A glutamate on a helical face of Replication protein A from Bacilli offers its charged side chain to the CDR2 loop of a designed nanobody. That protein is the target here, and the nanobody is the binder.

Target sequence: MNDIREANIEDTKPNQPNHTDHLQKQSDEEALKHLELQEMPEDTKRYMNNFSAKEIQIIKSVILKAKRSFNDLYGEVYMLEDMDDELFTVLKRFKGIMVKKQEKLENMQGYLMRSILSELEEMRSTNMRRKNFENSPLNVFKS

Starting nanobody: QVQLVESGGGLVQPGRSLRLSCAASGYRVSDLFHAWYRQAPGKQRELVASISLRLNTNYADSVKGRFTISRDNGKNTVYLQMNSLKPEDTAVYYCNVAGTDYWGQGTQVTVSS

Predicted complex (target, then binder):
């Protein structure tokens, strides 16, 4: 999946793959996408279907690295489901930027990683403020 | 191509200071989380310090108050300032992009009389 301009394939009838080969390749790609997306949270999974199977593999790798990086750094155990809104938001914006810049996903992995980590830090900051209130002397709902 | 190169290790007497450097290339240090780990002979590798995008830091209890992790975006380098060194700090120190397989080669720190 390098920097690809689609080759200008004018048509070579004697060597064209038959329609059964194309249908099998499409079916294989959809099966691969389904497998890769099984562990993704619902909104993120739904949005990731807008990418190719190869792109999904790359995005999943970056998401898992970012989650591990975040959890390891803060000593946290956030699950993918805990960050579904954040991941969805990042991916939607990321897709728009990738299209605008006409850049391949392979060349934007660092940008995606940074975007996810930044969003997760904001999520944590919000969660910490909520926890601090719940544990404060001002919280009359403690048992 | 992500590369991390540690430097600044050496042999020092107890109570002295060292500053380790982790020069990064292939990415900007301001874009990722970083950590310093160490591994002493016969022990497992352990987290020493970490730093987030927002410069939030965490430290192992054994080094709190003595070690400081920092980041210089202009030099694309992460540092570990180690003060009041003890023989127990003797180890190979590694720089890491946190949660990833990107590691430096390590730099030896030996604290001994």
């Amino acid at each position: 999946m390098n920097d690809i301009r689609e080759a200008n394939i004018e048509d070579t009838k004697p060597n064209q793959p038959n329609h059964t080969d194309h249908l099998q390749k499409q079916s294989d790609e959809e099966a691969l996408k389904h497998l890769e997306l099984q562990e993704m949270p619902e909104d993120t999974k739904r949005y990731m279907n807008n990418f190719s199977a190869k792109e999904i593999q790359i995005i999943k790798s970056v998401i898992l690295k970012a989650k591990r990086s975040f959890n390891d750094l803060y000593g946290e155990v956030y699950m993918l489901e805990d960050m579904d809104d954040e991941l969805f938001t990042v991916l939607k914006r990321f897709k728009g930027i990738m299209v605008k810049k006409q850049e391949k996903l392979e060349n934007m992995q660092g940008y995606l990683m940074r975007s996810i980590l930044s969003e997760l830090e904001e999520m944590r900051s919000t969660n910490m403020r909520r926890k601090n209130f719940e544990n404060s002397p001002l919280n009359v709902f403690k048992s | 191509q992500v590369q991390l190169v540690e430097s600044g290790g050496g042999l020092v007497q107890p109570g002295r200071s060292l500053r380790l450097s982790c020069a990064a290339s292939g990415y900007r240090v301001s874009d990722l989380f970083h950590a310093w780990y160490r591994q002493a002979p016969g022990k497992q590798r352990e987290l020493v310090a970490s730093i987030s995008l927002r410069l939030n830091t965490n430290y192992a209890d054994s080094v709190k108050g003595r070690f400081t992790i920092s980041r210089d975006n202009g030099k694309n380098t992460v540092y570990l300032q180690m003060n009041s060194l003890k023989p127990e700090d003797t180890a190979v120190y590694y720089c890491n992009v946190a949660g990833t397989d990107y590691w430096g080669q390590g730099t030896q720190v030996t604290v001994s009389s």

Binding has not been measured; all structures and outcomes here are computed predictions. Numbering runs sequentially along each chain, without an antibody scheme. Each design alters the reference, the best binder so far.

## Design 1

Binder Asn56 hydrogen-bonds to and rests against target Tyr74, while Gly99 in CDR3 grazes target Lys65, Arg68, Ser69 and Asp72. What happens with isoleucine in place of Asn56 and glutamate in place of Gly99?

The design ranks far worse and cannot be placed reliably on the target. A lost hydrogen bond or crowding at 99 could be responsible.

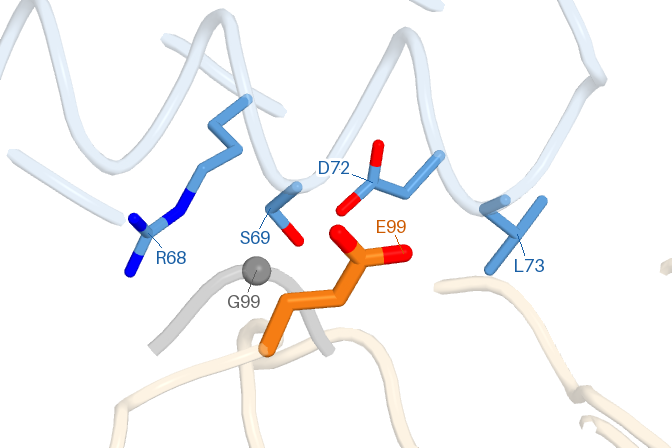
Glutamate (orange) in place of Gly99 (gray), overlaid on the reference pose near target Arg68, Ser69 and Asp72 (blue). Each close-up shows one of several predicted models, with close polar atoms joined by dashes; the text follows the consensus of the predictions, so the two can differ.

## Design 2

What about aspartate in place of Asn56, the partner of target Tyr74?

Computed binding goes up sharply, and this becomes the reference. Asp56 keeps the Tyr74 contacts, though it sits near the like charge of target Glu121. Binder Phe33 now reaches Tyr74, and Arg54 gains a salt bridge to Glu121 as Leu53 loses its backbone hydrogen bond there. The benefit may come through these neighbors.

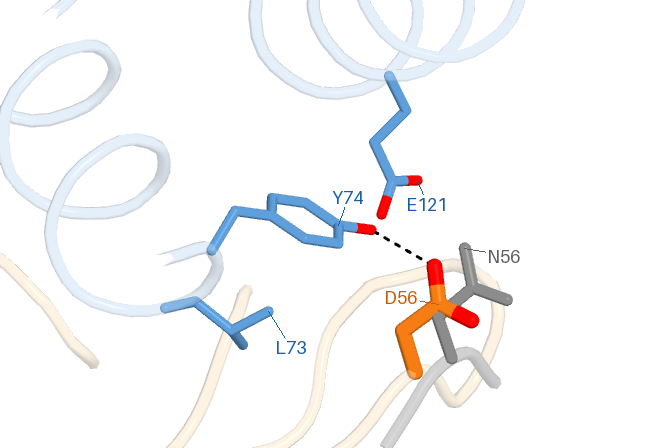
Aspartate in place of Asn56, with target Leu73, Tyr74 and Glu121.

## Design 3

Leu53 in CDR2 lies against target Leu117 and Ser118. How does glycine in its place fare?

It ranks worse. Gly53 only brushes target Glu121, and binder Arg54 loses its salt bridge to that residue. Leucine probably supplies useful hydrophobic packing and steadies the loop.

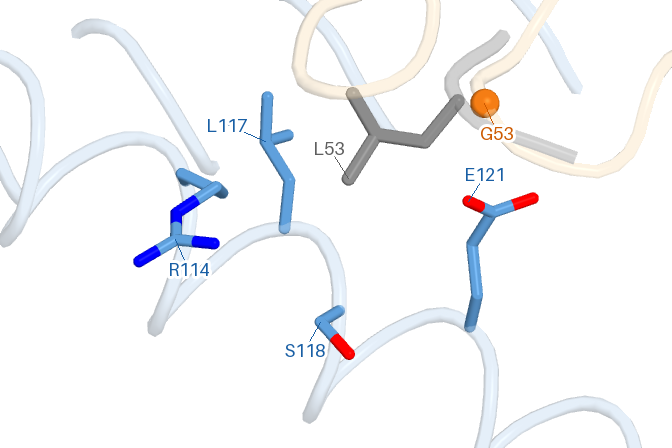
Glycine in place of Leu53, with target Leu117, Ser118 and Glu121.

## Design 4

Gly99 skims target Lys65, Arg68 and Ser69. What does lysine in its place do?

The design is far less likely to bind, by the model, and has no dependable pose. A long, positive side chain may be both crowded and repelled here.

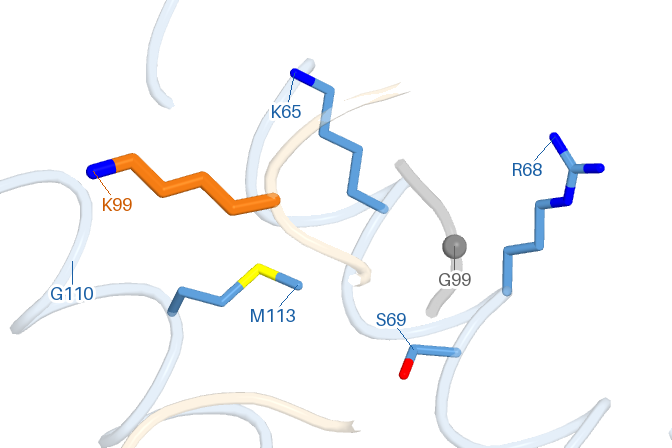
Lysine in place of Gly99, overlaid on the reference pose near target Lys65, Arg68 and Ser69.

## Design 5

Thr100 in CDR3 leans on target Lys65. What follows from serine in its place?

Computed binding drops steeply, leaving the pose uncertain. Threonine's methyl group may support packing or loop shape, though this contact hardly explains so large an effect.

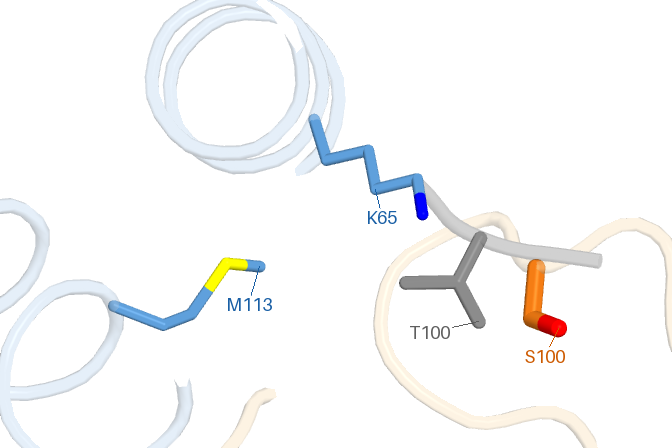
Serine in place of Thr100, overlaid on the reference pose near target Lys65 and Met113.

## Design 6

Ser30 in CDR1 just reaches target Arg114. How does lysine in its place compare?

The swap is predicted to weaken binding. Lys30 finds no lasting partner, although CDR2 gains contacts. Repulsion from Arg114 is a plausible cause.

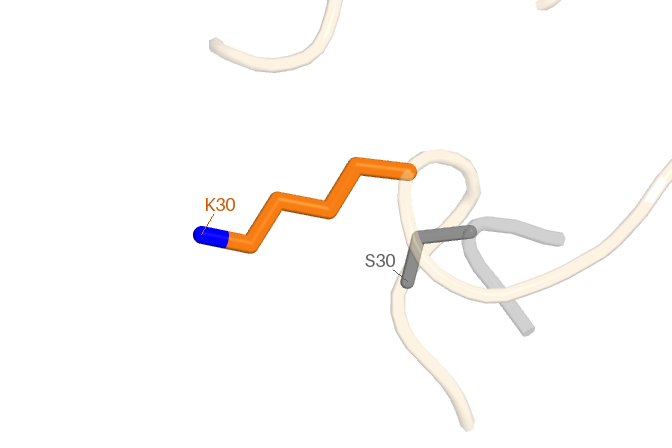
Lysine in place of Ser30, with no target residue near enough to draw.

## Design 7

Phe33 in CDR1 nestles among target Ser69, Phe70, Leu73, Tyr74, Leu117 and Glu121, while binder Arg54 forms salt bridges with target Glu121 and Glu122. What comes of valine in place of Phe33 and threonine in place of Arg54?

The pair ranks far worse, with no trustworthy pose. Lost packing, lost charge pairing or both could explain it.

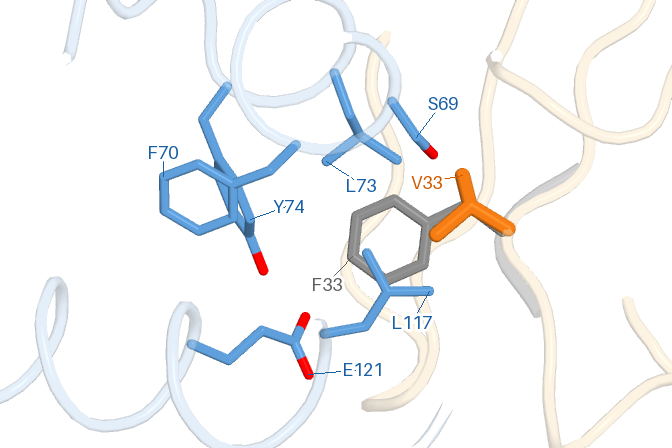
Valine in place of Phe33, overlaid on the reference pose near target Phe70, Leu73 and Leu117.

## Design 8

Ser30 grazes target Arg114, and binder Leu32 rests on target Met113. What happens with glutamate in place of Ser30 and tyrosine in place of Leu32?

Computed binding goes up, and both swaps enter the reference. Glu30 still only grazes Arg114, while Tyr32 covers target Gly110 as well as Met113. Binder Ala98 loses its backbone hydrogen bond to target Ser69. Broader packing or a more suitable charge may help, but neither swap is tested alone.

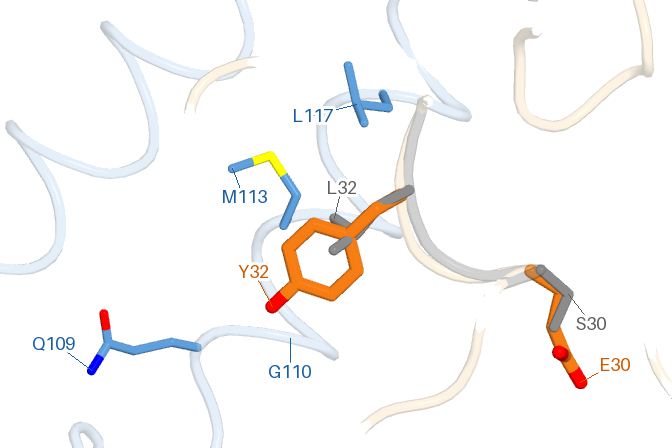
Tyrosine in place of Leu32 and glutamate in place of Ser30, with target Gly110 and Met113.

## Design 9

Phe33 sits in the patch around target Phe70, Leu73 and Leu117. What does leucine in its place do?

It is predicted to weaken binding greatly, and no reliable pose emerges. Hydrophobicity alone seems insufficient; the patch probably suits a broad, flat ring.

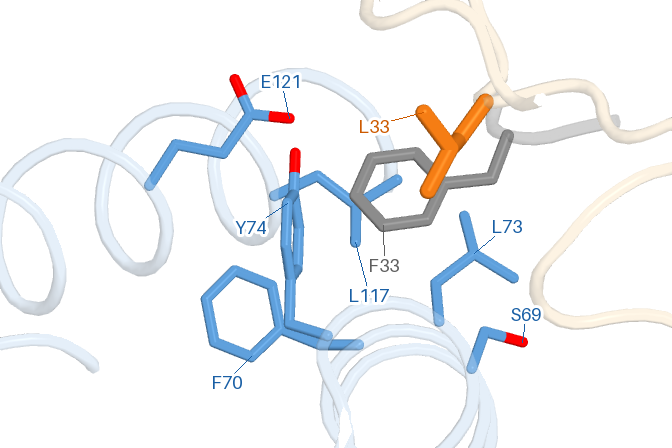
Leucine in place of Phe33, with target Phe70, Leu73 and Leu117.

## Design 10

Tyr32 covers target Gly110 and Met113, beside Phe33 in its hydrophobic patch. What about leucine in place of Tyr32 and asparagine in place of Phe33?

The design ranks far worse, its placement unresolved. Earlier references tolerate Leu32, so suspicion falls mainly on the small, polar asparagine.

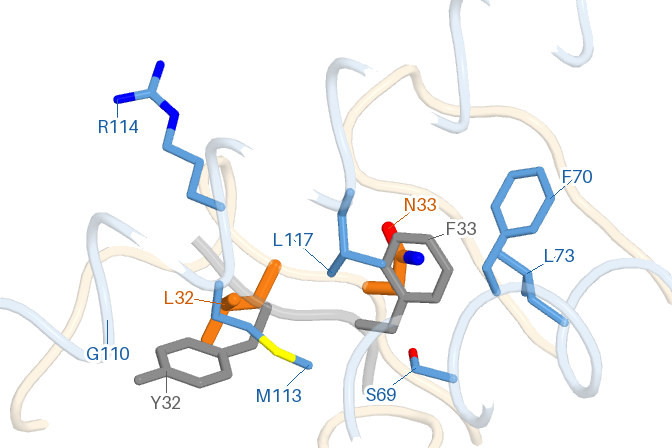
Asparagine in place of Phe33 and leucine in place of Tyr32, with target Phe70, Leu73 and Met113.

## Design 11

How does valine in place of Phe33 fare alone, at the patch around target Phe70 and Leu73?

Computed binding falls sharply, with no settled pose. This swap is damaging even with binder Arg54 intact, probably because valine is too short to span the patch.

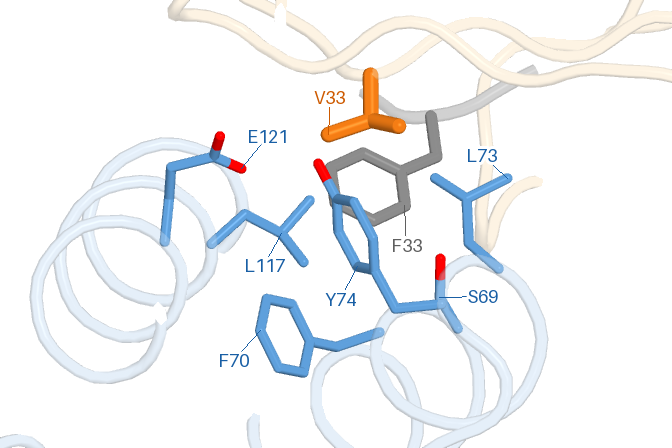
Valine in place of Phe33, with target Phe70, Leu73 and Leu117.

## Design 12

Gly99 lightly touches target Lys65, Arg68 and Ser69. What follows from tyrosine in its place?

By the model, the design is far less likely to bind. Yet Tyr99 presses against target Arg68, Ser69 and Asp72 and hydrogen-bonds to Asp72. These contacts do not explain the loss; accommodating the ring may strain the loop.

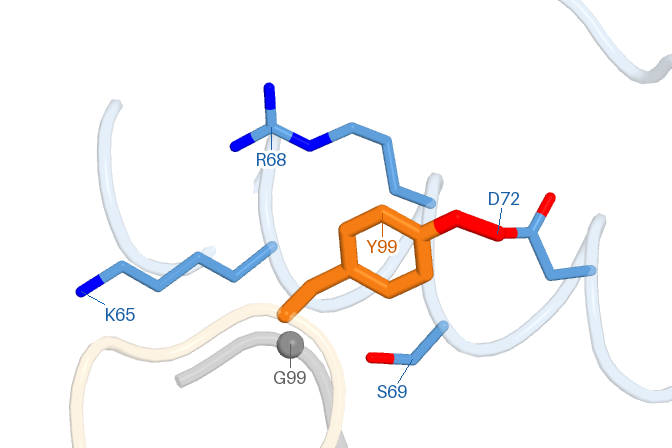
Tyrosine in place of Gly99, with target Arg68, Ser69 and Asp72.

## Design 13

What follows from alanine in place of Gly99, beside the same target Lys65, Arg68 and Ser69?

It ranks better and becomes the reference. Ala99 fits against all of them, and binder Ala98 regains its backbone hydrogen bond to Ser69. A methyl group seems to fill a space too tight for larger side chains.

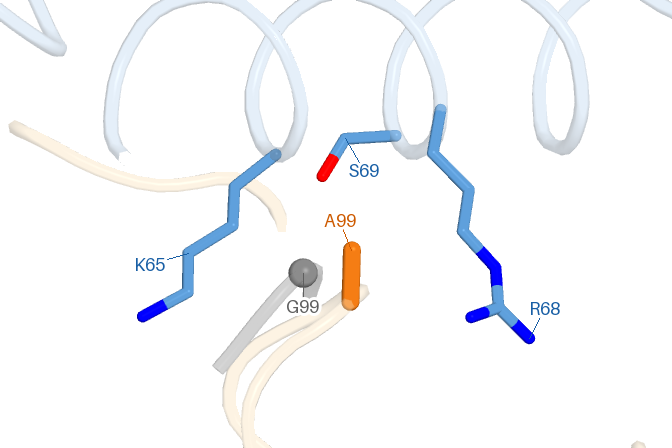
Alanine in place of Gly99, with target Lys65, Arg68 and Ser69.

## Design 14

Leu55 in CDR2 has no stable target contact, and the backbone of Ala98 hydrogen-bonds to target Ser69. What comes of glycine in place of Leu55 and proline in place of Ala98?

The pair is predicted to strengthen binding and joins the reference. Pro98 keeps the hydrogen bond, while Ala99 loses its packing against Ser69. The contacts leave the gain unexplained; proline might stiffen CDR3, or glycine might ease a CDR2 turn.

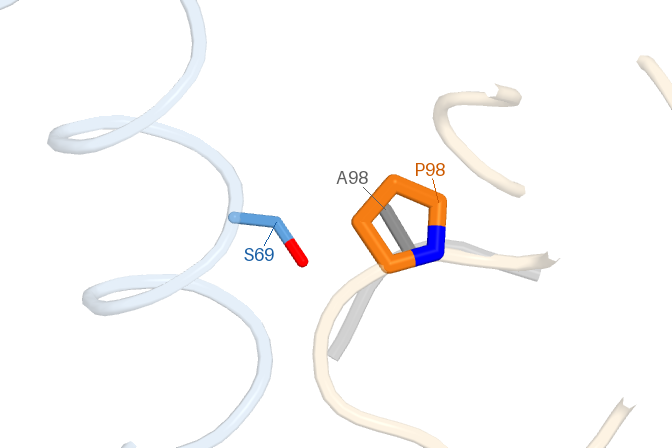
Proline in place of Ala98, with target Ser69.

## Design 15

Ser52 in CDR2 sits against target Leu73 and Tyr74 and hydrogen-bonds to Tyr74 and Glu121. How does asparagine in its place compare?

It ranks far worse. Asn52 still bonds to Tyr74 but merely rests against Glu121, which also loses its hydrogen bonds to the backbones of binder Leu53 and Arg54. The larger side chain probably pushes the loop away.

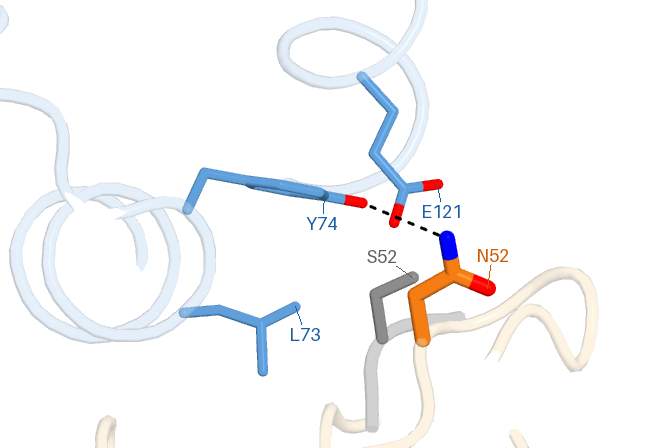
Asparagine in place of Ser52, with target Leu73, Tyr74 and Glu121.

## Design 16

Tyr32 lies over target Gly110 and Met113. What does arginine in its place do?

Computed binding goes far down, and the pose becomes unreliable. A positive charge likely suits this nonpolar spot poorly, especially with target Arg114 nearby.

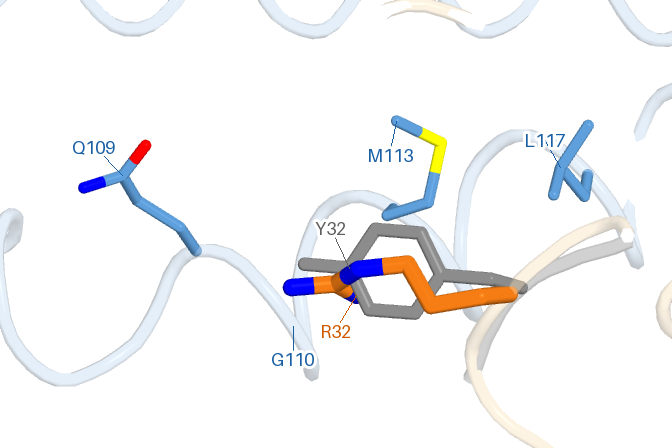
Arginine in place of Tyr32, overlaid on the reference pose near target Gly110 and Met113.

## Design 17

Val29 in CDR1 makes no consistent target contact, and Thr100 now only brushes target Lys65. What happens with isoleucine in place of Val29 and serine in place of Thr100?

The design ranks worse. Neither new residue holds a target contact, and binder Ser52 and Arg54 lose hydrogen bonds to target Glu121, suggesting an indirect shift. Design 5 casts suspicion on serine, though isoleucine may contribute.

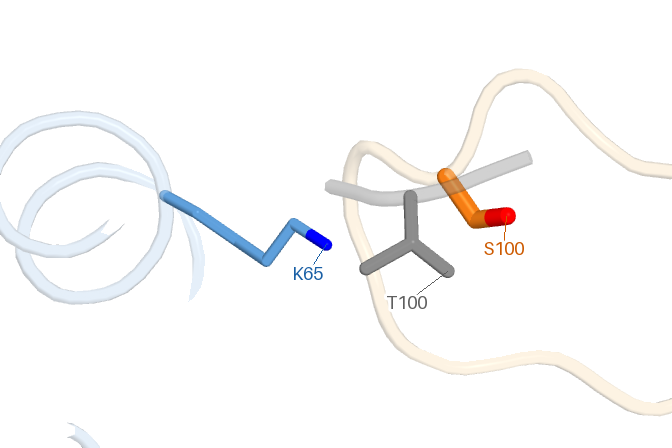
Serine in place of Thr100, with target Lys65.

## What the target wants

Design 14 is the best overall, ranking far better than the start, with a confidently predicted interface. It carries Glu30, Tyr32, Gly55, Asp56, Pro98 and Ala99.

Final nanobody: QVQLVESGGGLVQPGRSLRLSCAASGYRVEDYFHAWYRQAPGKQRELVASISLRGDTNYADSVKGRFTISRDNGKNTVYLQMNSLKPEDTAVYYCNVPATDYWGQGTQVTVSS

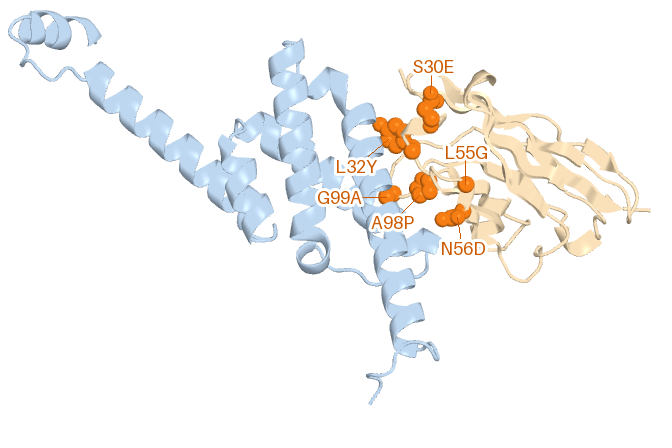
The final complex, with the target pale blue, the binder pale orange and side chains that differ from the start as orange spheres.

In CDR1, the predictions favor phenylalanine at 33, set among target Phe70, Leu73, Tyr74 and Leu117, and an uncharged packing residue at 32 over target Met113. Binder Asp31 forms a salt bridge with target Arg114, though it is never varied.

In CDR2, they favor a small hydrogen-bonding serine at 52, a hydrophobic leucine at 53 and aspartate at 56 against target Tyr74. Binder Arg54 pairs with target Glu121 and Glu122, but its contribution is not isolated. In CDR3, they favor alanine at 99 and threonine at 100. Glu30 with Tyr32, and Gly55 with Pro98, are supported as gains only in pairs.

The predictions argue against positive charge at 30 or 32, bulk at 52 or 99, and smaller side chains at 33, 53 or 100.